The starting design was a 112-residue nanobody directed against a DUF3967 domain-containing protein from Bacillaceae, and it had no well-defined position on that target. All structures and binding outcomes described here were predictions, with no experimental measurement behind them.

Target sequence: MMNNQISDEYISVSKAEELTGIPNATLKRYVLNHSEFIQFKKQGREYRIKVTELEKLKLIRKLYNEGLKKEAVHERLVAEGIPVTIIVNESEDKSLVFVNEELTELKKMLKMQMEFNQHLLQELHELKQMVNRKEAEMIQELRNSMKQAKDEAMKVLQEAAASKEKRSWFSRLFKR

Starting nanobody: EVQLVESGGGLVQAGGSLRLSCVASGITVGDFSMAWYRQPPGNERDWVATIFDDKPVYADSVKGRFTVSRDNAKNTLYLQMNSLEPEDTATYYCWDSKFNIWGQGTLVTVSS

Co-folded model of the target and the binder:
């Protein structure tokens, strides 16, 4: 079955305007100026923006409203930890089509790499939680061992004190 | 540390309902968007719904059947799934836009 439709996860700029309150032309400008941070697709004359990217567009608007220029907005997006997205424009009937077979394979490999990276991030999160749990267990074991050693030392001191009292009692018996 | 934990999955008959929960912890949740995704067995992860600024947005395949909502005081995202179909069988994942973090997933199986 052939399927050339764009996923409904990508919404029109008009829908994005409705959701964000950011004017259509402004949204297009933000997408173009910060395309490395925003997942979108261009189909003919229309732009479609991945719905999960709307938060980034609000942040970009906030930063421009604060008086930041394009470069400062870029630096701020990096500082917020927003990952750079790899955007491959889909070309339908362009002179670049003869290169497109290699670009299509690269796009497929990048998509698989992105999915693998998301999986690795999940595994790293799980591993970090396991390490934290093991660390807490080790600290508790250390505390228990220290308490046990402390209790044993107190026992030895109590036994030594008892022996000293016995010797003192014998000393008094033999003195006069 | 930021953590998302899904729950509420299970086995349900076609036409039934389930409510999924995603509890966020270790973060101060502001007005950041959150989303549900699902991965059918042997298939790619598909977008299901997003809540953005308290406005829900749905994939066409779930409109009218699923409702996403959020309780910001409890840092919890919900997905009410009604009129479930066998095609809804998948592992459902919660996603947070601020940290780009996924939960572990909760399995939903819809039997015919």
């Amino acid at each position: 079955m052939m399927n050339n439709q764009i996923s409904d996860e990508y919404i029109s700029v008009s829908k994005a305007e409705e959701l964000t309150g950011i004017p259509n032309a402004t949204l297009k400008r933000y997408v173009l100026n910060h395309s490395e941070f925003i997942q979108f697709k261009k189909q003919g004359r229309e732009y479609r923006i991945k719905v999960t990217e709307l938060e980034k567009l609000k942040l970009i608007r906030k930063l421009y409203n604060e008086g930041l220029k394009k470069e400062a907005v870029h630096e701020r997006l990096v500082a917020e930890g927003i990952p750079v997205t790899i955007i491959v424009n889909e070309s339908e009937d362009k002179s670049l089509v003869f290169v497109n077979e290699e670009l299509t394979e690269l796009k497929k490999m990048l998509k698989m790499q992105m999915e693998f990276n998301q999986h690795l991030l999940q595994e790293l999160h799980e591993l970090k939680q396991m390490v934290n749990r093991k660390e807490a267990e080790m600290i508790q074991e250390l505390r228990n061992s220290m308490k046990q050693a402390k209790d044993e030392a107190m026992k030895v001191l109590q036994e030594a004190a008892a022996s000293k009292e016995k010797r003192s009692w014998f000393s008094r018996l033999f003195k006069r | 540390e930021v953590q998302l934990v899904e729950s509420g999955g299970g086995l349900v008959q076609a036409g039934g309902s389930l409510r999924l929960s995603c509890v966020a912890s270790g973060i101060t949740v502001g007005d950041f968007s959150m989303a549900w995704y699902r991965q059918p067995p042997g298939n790619e992860r598909d977008w299901v719904a997003t809540i953005f600024d308290d406005k829900p947005v749905y994939a066409d395949s779930v409109k009218g059947r699923f409702t996403v909502s959020r309780d910001n005081a409890k840092n919890t995202l919900y997905l009410q799934m009604n009129s479930l179909e066998p095609e809804d069988t998948a592992t459902y994942y919660c996603w947070d836009s601020k940290f780009n973090i996924w939960g572990q997933g909760t399995l939903v199986t819809v039997s015919s």

Residues were numbered sequentially along each chain, without an antibody numbering scheme. Each trial edited the binder and was compared with the parent, the best design up to that point.

The first trial, D53E in CDR2, was predicted to enhance affinity. The nanobody now settled on the target, with its E53 forming a salt bridge to target K58. Aspartate and glutamate carry the same charge, so the extra methylene probably gave the carboxylate the reach it needed to meet the lysine. This variant became the parent.

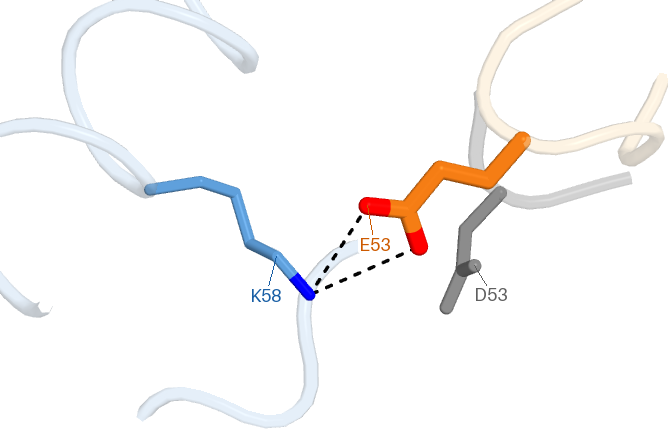
D53E is shown with target K58, with the old side chain in gray, the new one in orange and target residues in blue. These views use one predicted model apiece and draw its polar contacts as dashes; only those that persist from model to model count as bonds in the text.

For S33G/I101W, the computed change in binding was a large decrease, and no reliable pose remained. In the parent, S33 of CDR1 hydrogen-bonded to target E55 through both backbone and side chain, whereas I101 of CDR3 only grazed target Q122. Glycine removed a hydroxyl and tryptophan added bulk at the periphery, but this trial could not separate their effects.

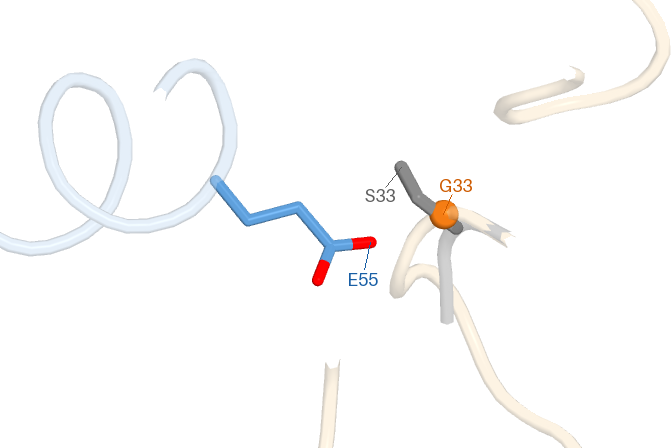
S33G is shown with target E55, the variant overlaid on the parent's pose.

When K55F/W95Y was made, predicted binding fell sharply and the placement became uncertain. Binder K55, in CDR2, had packed against target L19 and hydrogen-bonded to its backbone, while W95, in CDR3, had rested on target T52. Phenylalanine has no side-chain donor and tyrosine offers a smaller ring than tryptophan, so either edit could have been responsible.

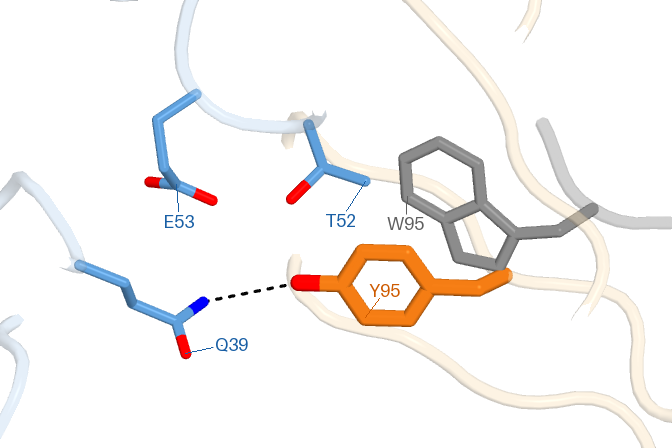
W95Y is shown with target Q39, T52 and E53.

V57I/A59G, both in CDR2, was expected to strengthen the complex. Binder I57 lay against target L19 and V51, as valine had, and G59 brushed target D8, as alanine had. The pose shifted, but these unchanged partners did not explain the gain. Isoleucine may have filled the hydrophobic patch better, or glycine may have let the backbone adjust. Both edits were carried forward.

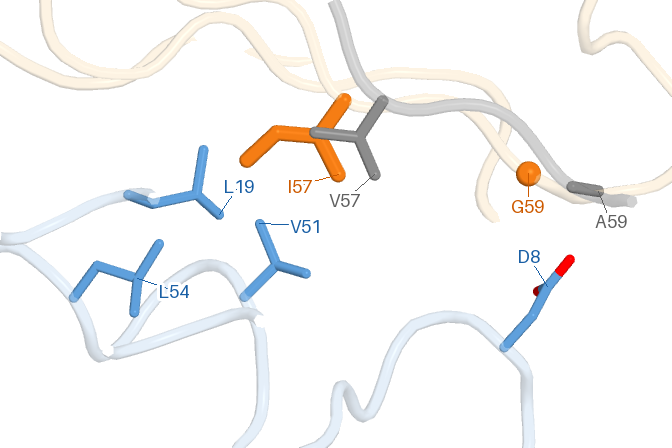
V57I and A59G are shown with target D8, L19, V51 and L54.

With E53T, the modelled association deteriorated greatly, leaving no dependable pose. Threonine is short and neutral and could not reproduce the salt bridge from binder E53 to target K58, which suggested that this pairing helped to anchor the nanobody.

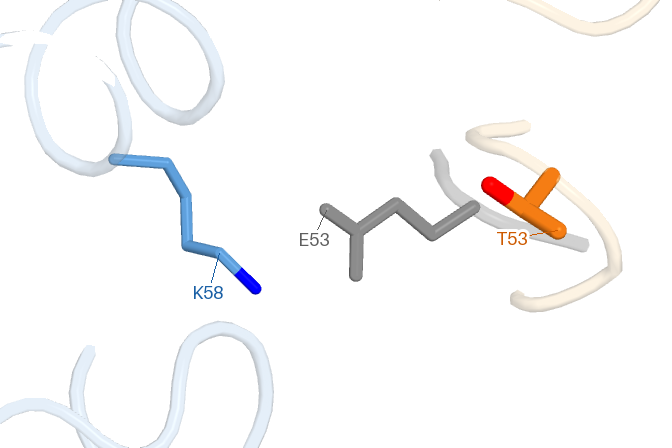
E53T is shown with target K58, the variant overlaid on the parent's pose.

The F32N/F52V variant was predicted to have much lower affinity and could not be placed reliably. Binder F32, in CDR1, had made only glancing contact with target E55, but F52, in CDR2, had packed against target L19, T20, L54, E55 and K58. Shrinking so central a ring to valine was the likelier cause, although the paired edit left this unproven.

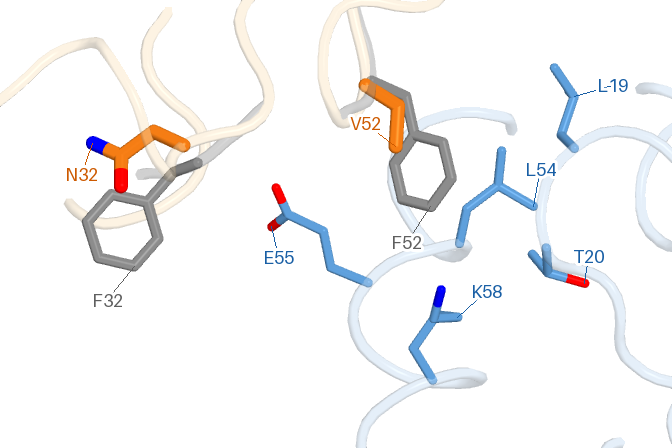
F32N and F52V are shown with target L19, T20, L54, E55 and K58, the variant overlaid on the parent's pose.

For F52T alone, the calculated change was again a large loss of binding. This time the disappearance of the pose could be assigned to binder position 52. A small, polar threonine presumably could not cover the target leucines and the neighbouring side chains that the phenyl ring had spanned.

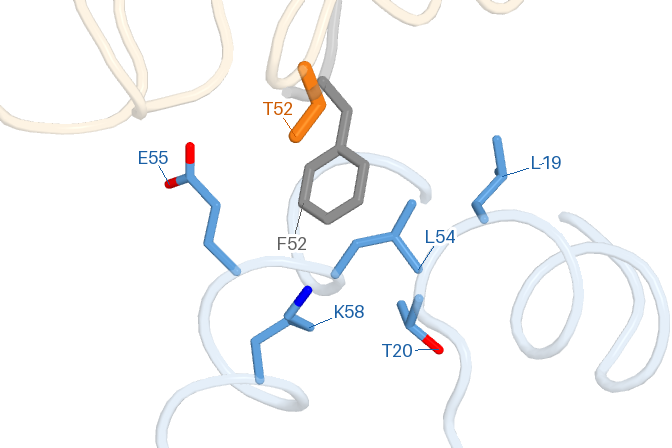
F52T is shown with target L19, T20, L54, E55 and K58, the variant overlaid on the parent's pose.

When F32H was introduced, predicted binding stayed about level. Histidine skimmed target E55 just as phenylalanine had, and so light a contact apparently tolerated a smaller, more polar ring. The parent was retained.

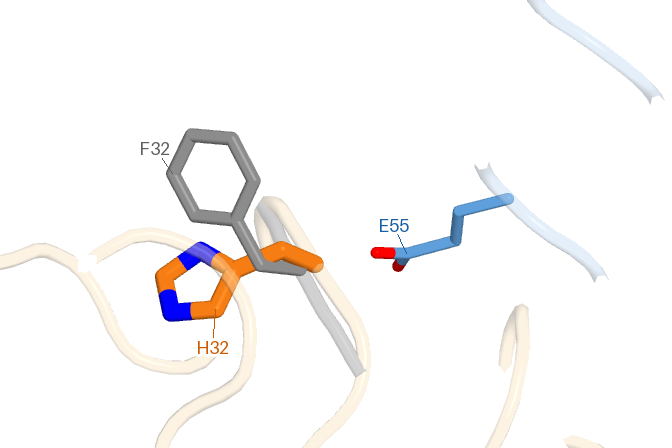
F32H is shown with target E55, the parent overlaid on the variant's pose.

F32L/F52Y was expected to weaken the complex severely, and it yielded no credible pose. Tyrosine kept the ring at binder position 52 but added a hydroxyl, which may have been hard to accommodate near target L19 and L54. Leucine simultaneously removed the ring beside target E55, so the loss could not be laid on tyrosine alone.

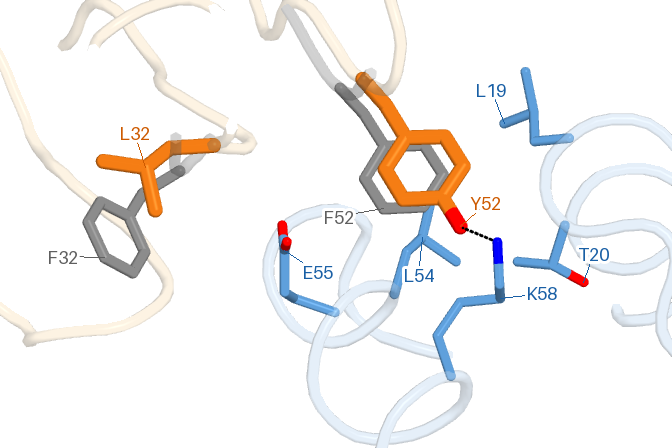
F32L and F52Y are shown with target L19, T20, L54, E55 and K58.

With F32W, the modelled association seemed to hold. The larger indole packed against target E55 where phenylalanine had only grazed it, but binder S33 and S97 each lost a hydrogen bond to that glutamate. The gain and the losses may have cancelled, and the edit was not kept.

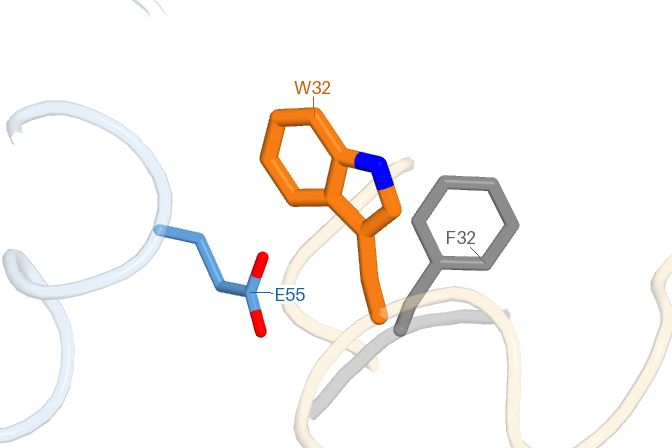
F32W is shown with target E55.

S33Y was predicted to lower affinity greatly, and the nanobody lost its defined position. Binder S33 had sat close against target E55 while making its two hydrogen bonds. Tyrosine also bears a hydroxyl, but at the far end of a bulky ring that probably could not fit the same space.

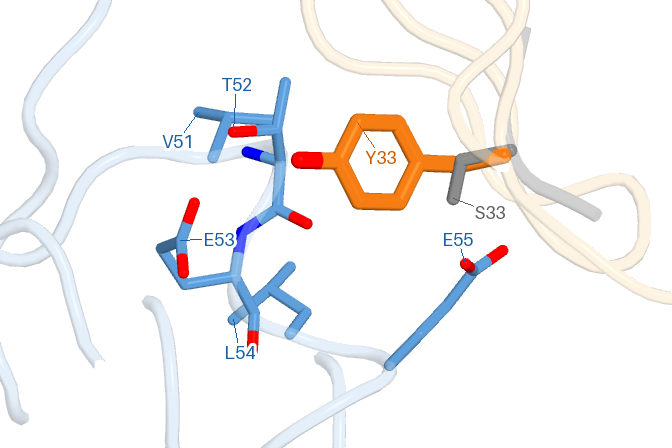
S33Y is shown with target V51, T52, E53, L54 and E55, the variant overlaid on the parent's pose.

For E53Q, the computed change in binding was a steep decrease, with no settled pose. Glutamine matches glutamate in length but cannot form a salt bridge to target K58. Taken with the aspartate and threonine variants, this implied that binder position 53 needed both reach and negative charge.

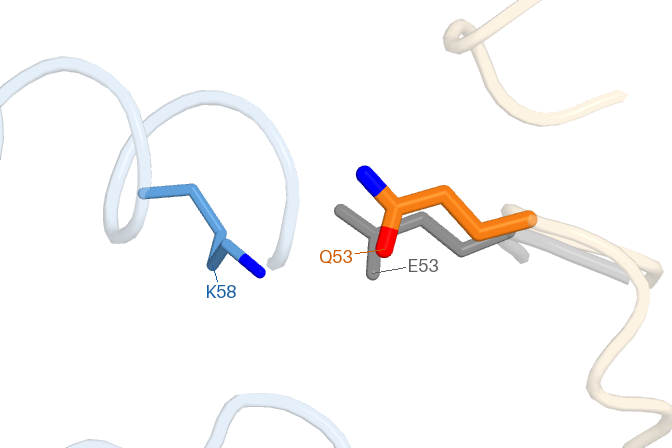
E53Q is shown with target K58, the variant overlaid on the parent's pose.

When S33G was made on its own, predicted binding dropped heavily and the pose was lost, so the edit was damaging even without I101W. Glycine could in principle keep the backbone hydrogen bond to target E55, which pointed to the serine hydroxyl and its packing as the missing elements. Added loop flexibility may also have contributed.

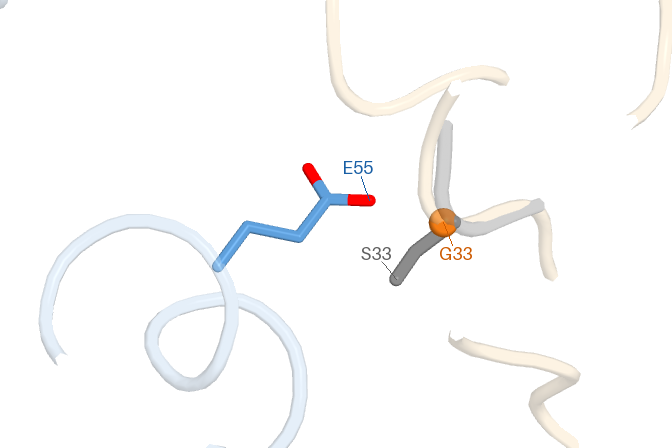
S33G is shown with target E55, the variant overlaid on the parent's pose.

S97Y, in CDR3, was expected to strengthen the complex. The serine's hydrogen bond to target E55 gave way to packing by the tyrosine, and binder F32 now packed against the same residue. The two rings plausibly covered the glutamate's aliphatic stem while binder S33 continued to satisfy its polar needs. This variant became the parent.

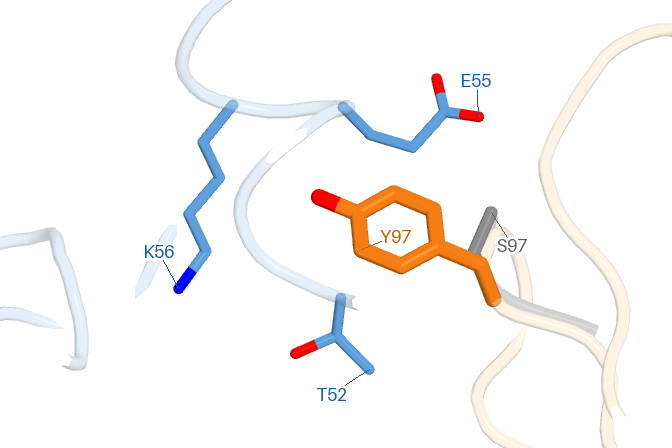
S97Y is shown with target T52, E55 and K56.

With S33G made in this new parent, the modelled association again deteriorated greatly, and no trustworthy pose was found. Binder S33 had still hydrogen-bonded to target E55 and packed against it, and the added aromatic contacts evidently could not substitute for the serine.

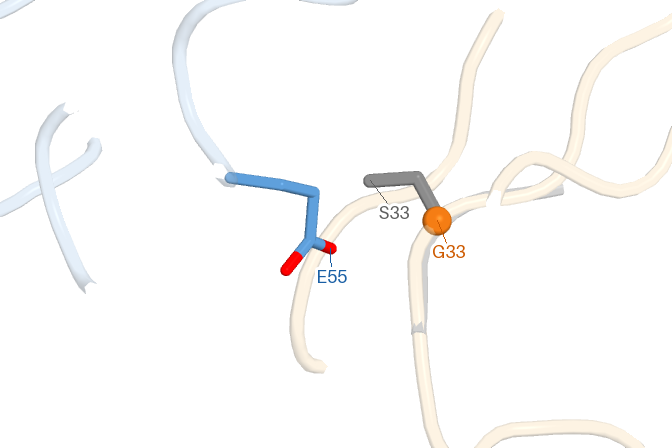
S33G is shown beside target E55, the variant overlaid on the pose of its parent.

The best design overall carried D53E/V57I/A59G/S97Y. Its predicted binding was far better than that of the starting nanobody, although the interface was modelled with only moderate confidence.

Final nanobody: EVQLVESGGGLVQAGGSLRLSCVASGITVGDFSMAWYRQPPGNERDWVATIFEDKPIYGDSVKGRFTVSRDNAKNTLYLQMNSLEPEDTATYYCWDYKFNIWGQGTLVTVSS

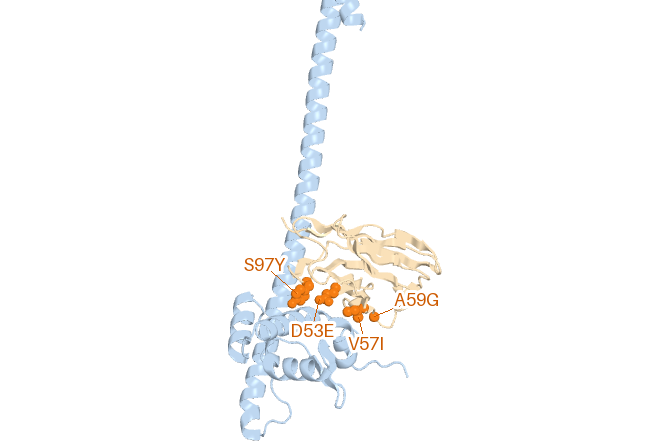
The final complex is shown with the target in pale blue, the binder in pale orange and the side chains that differ from the start as orange spheres.

The predictions favored a binder that engaged the helical surface formed by target L19, T20, V51, T52, L54, E55 and K58. Three binder positions had the clearest requirements: a long, acidic glutamate at 53 to pair with target K58, a phenylalanine at 52 to cover the patch around target L19 and L54, and a small, hydrogen-bonding serine at 33 against target E55. Tyrosine was preferred to serine at binder position 97, while phenylalanine, histidine and tryptophan served about equally at 32.

Other features of the favored design were supported only by paired edits. These were binder I57 against target L19 and V51, its companion G59, binder K55 at the backbone of target L19, and binder W95 on target T52. The contacts of binder T50 with target V51, and of framework Y37, W47 and D60 around the target loop residues D8 and E9, went untested, including a close approach of like charges between binder D60 and target D8.

The predictions argued against shortening or neutralizing binder E53, replacing F52 with a small side chain, and either removing the side chain of S33 or making it bulky. Added bulk near target E55 was favored when the hydrogen bonds from binder S33 survived it.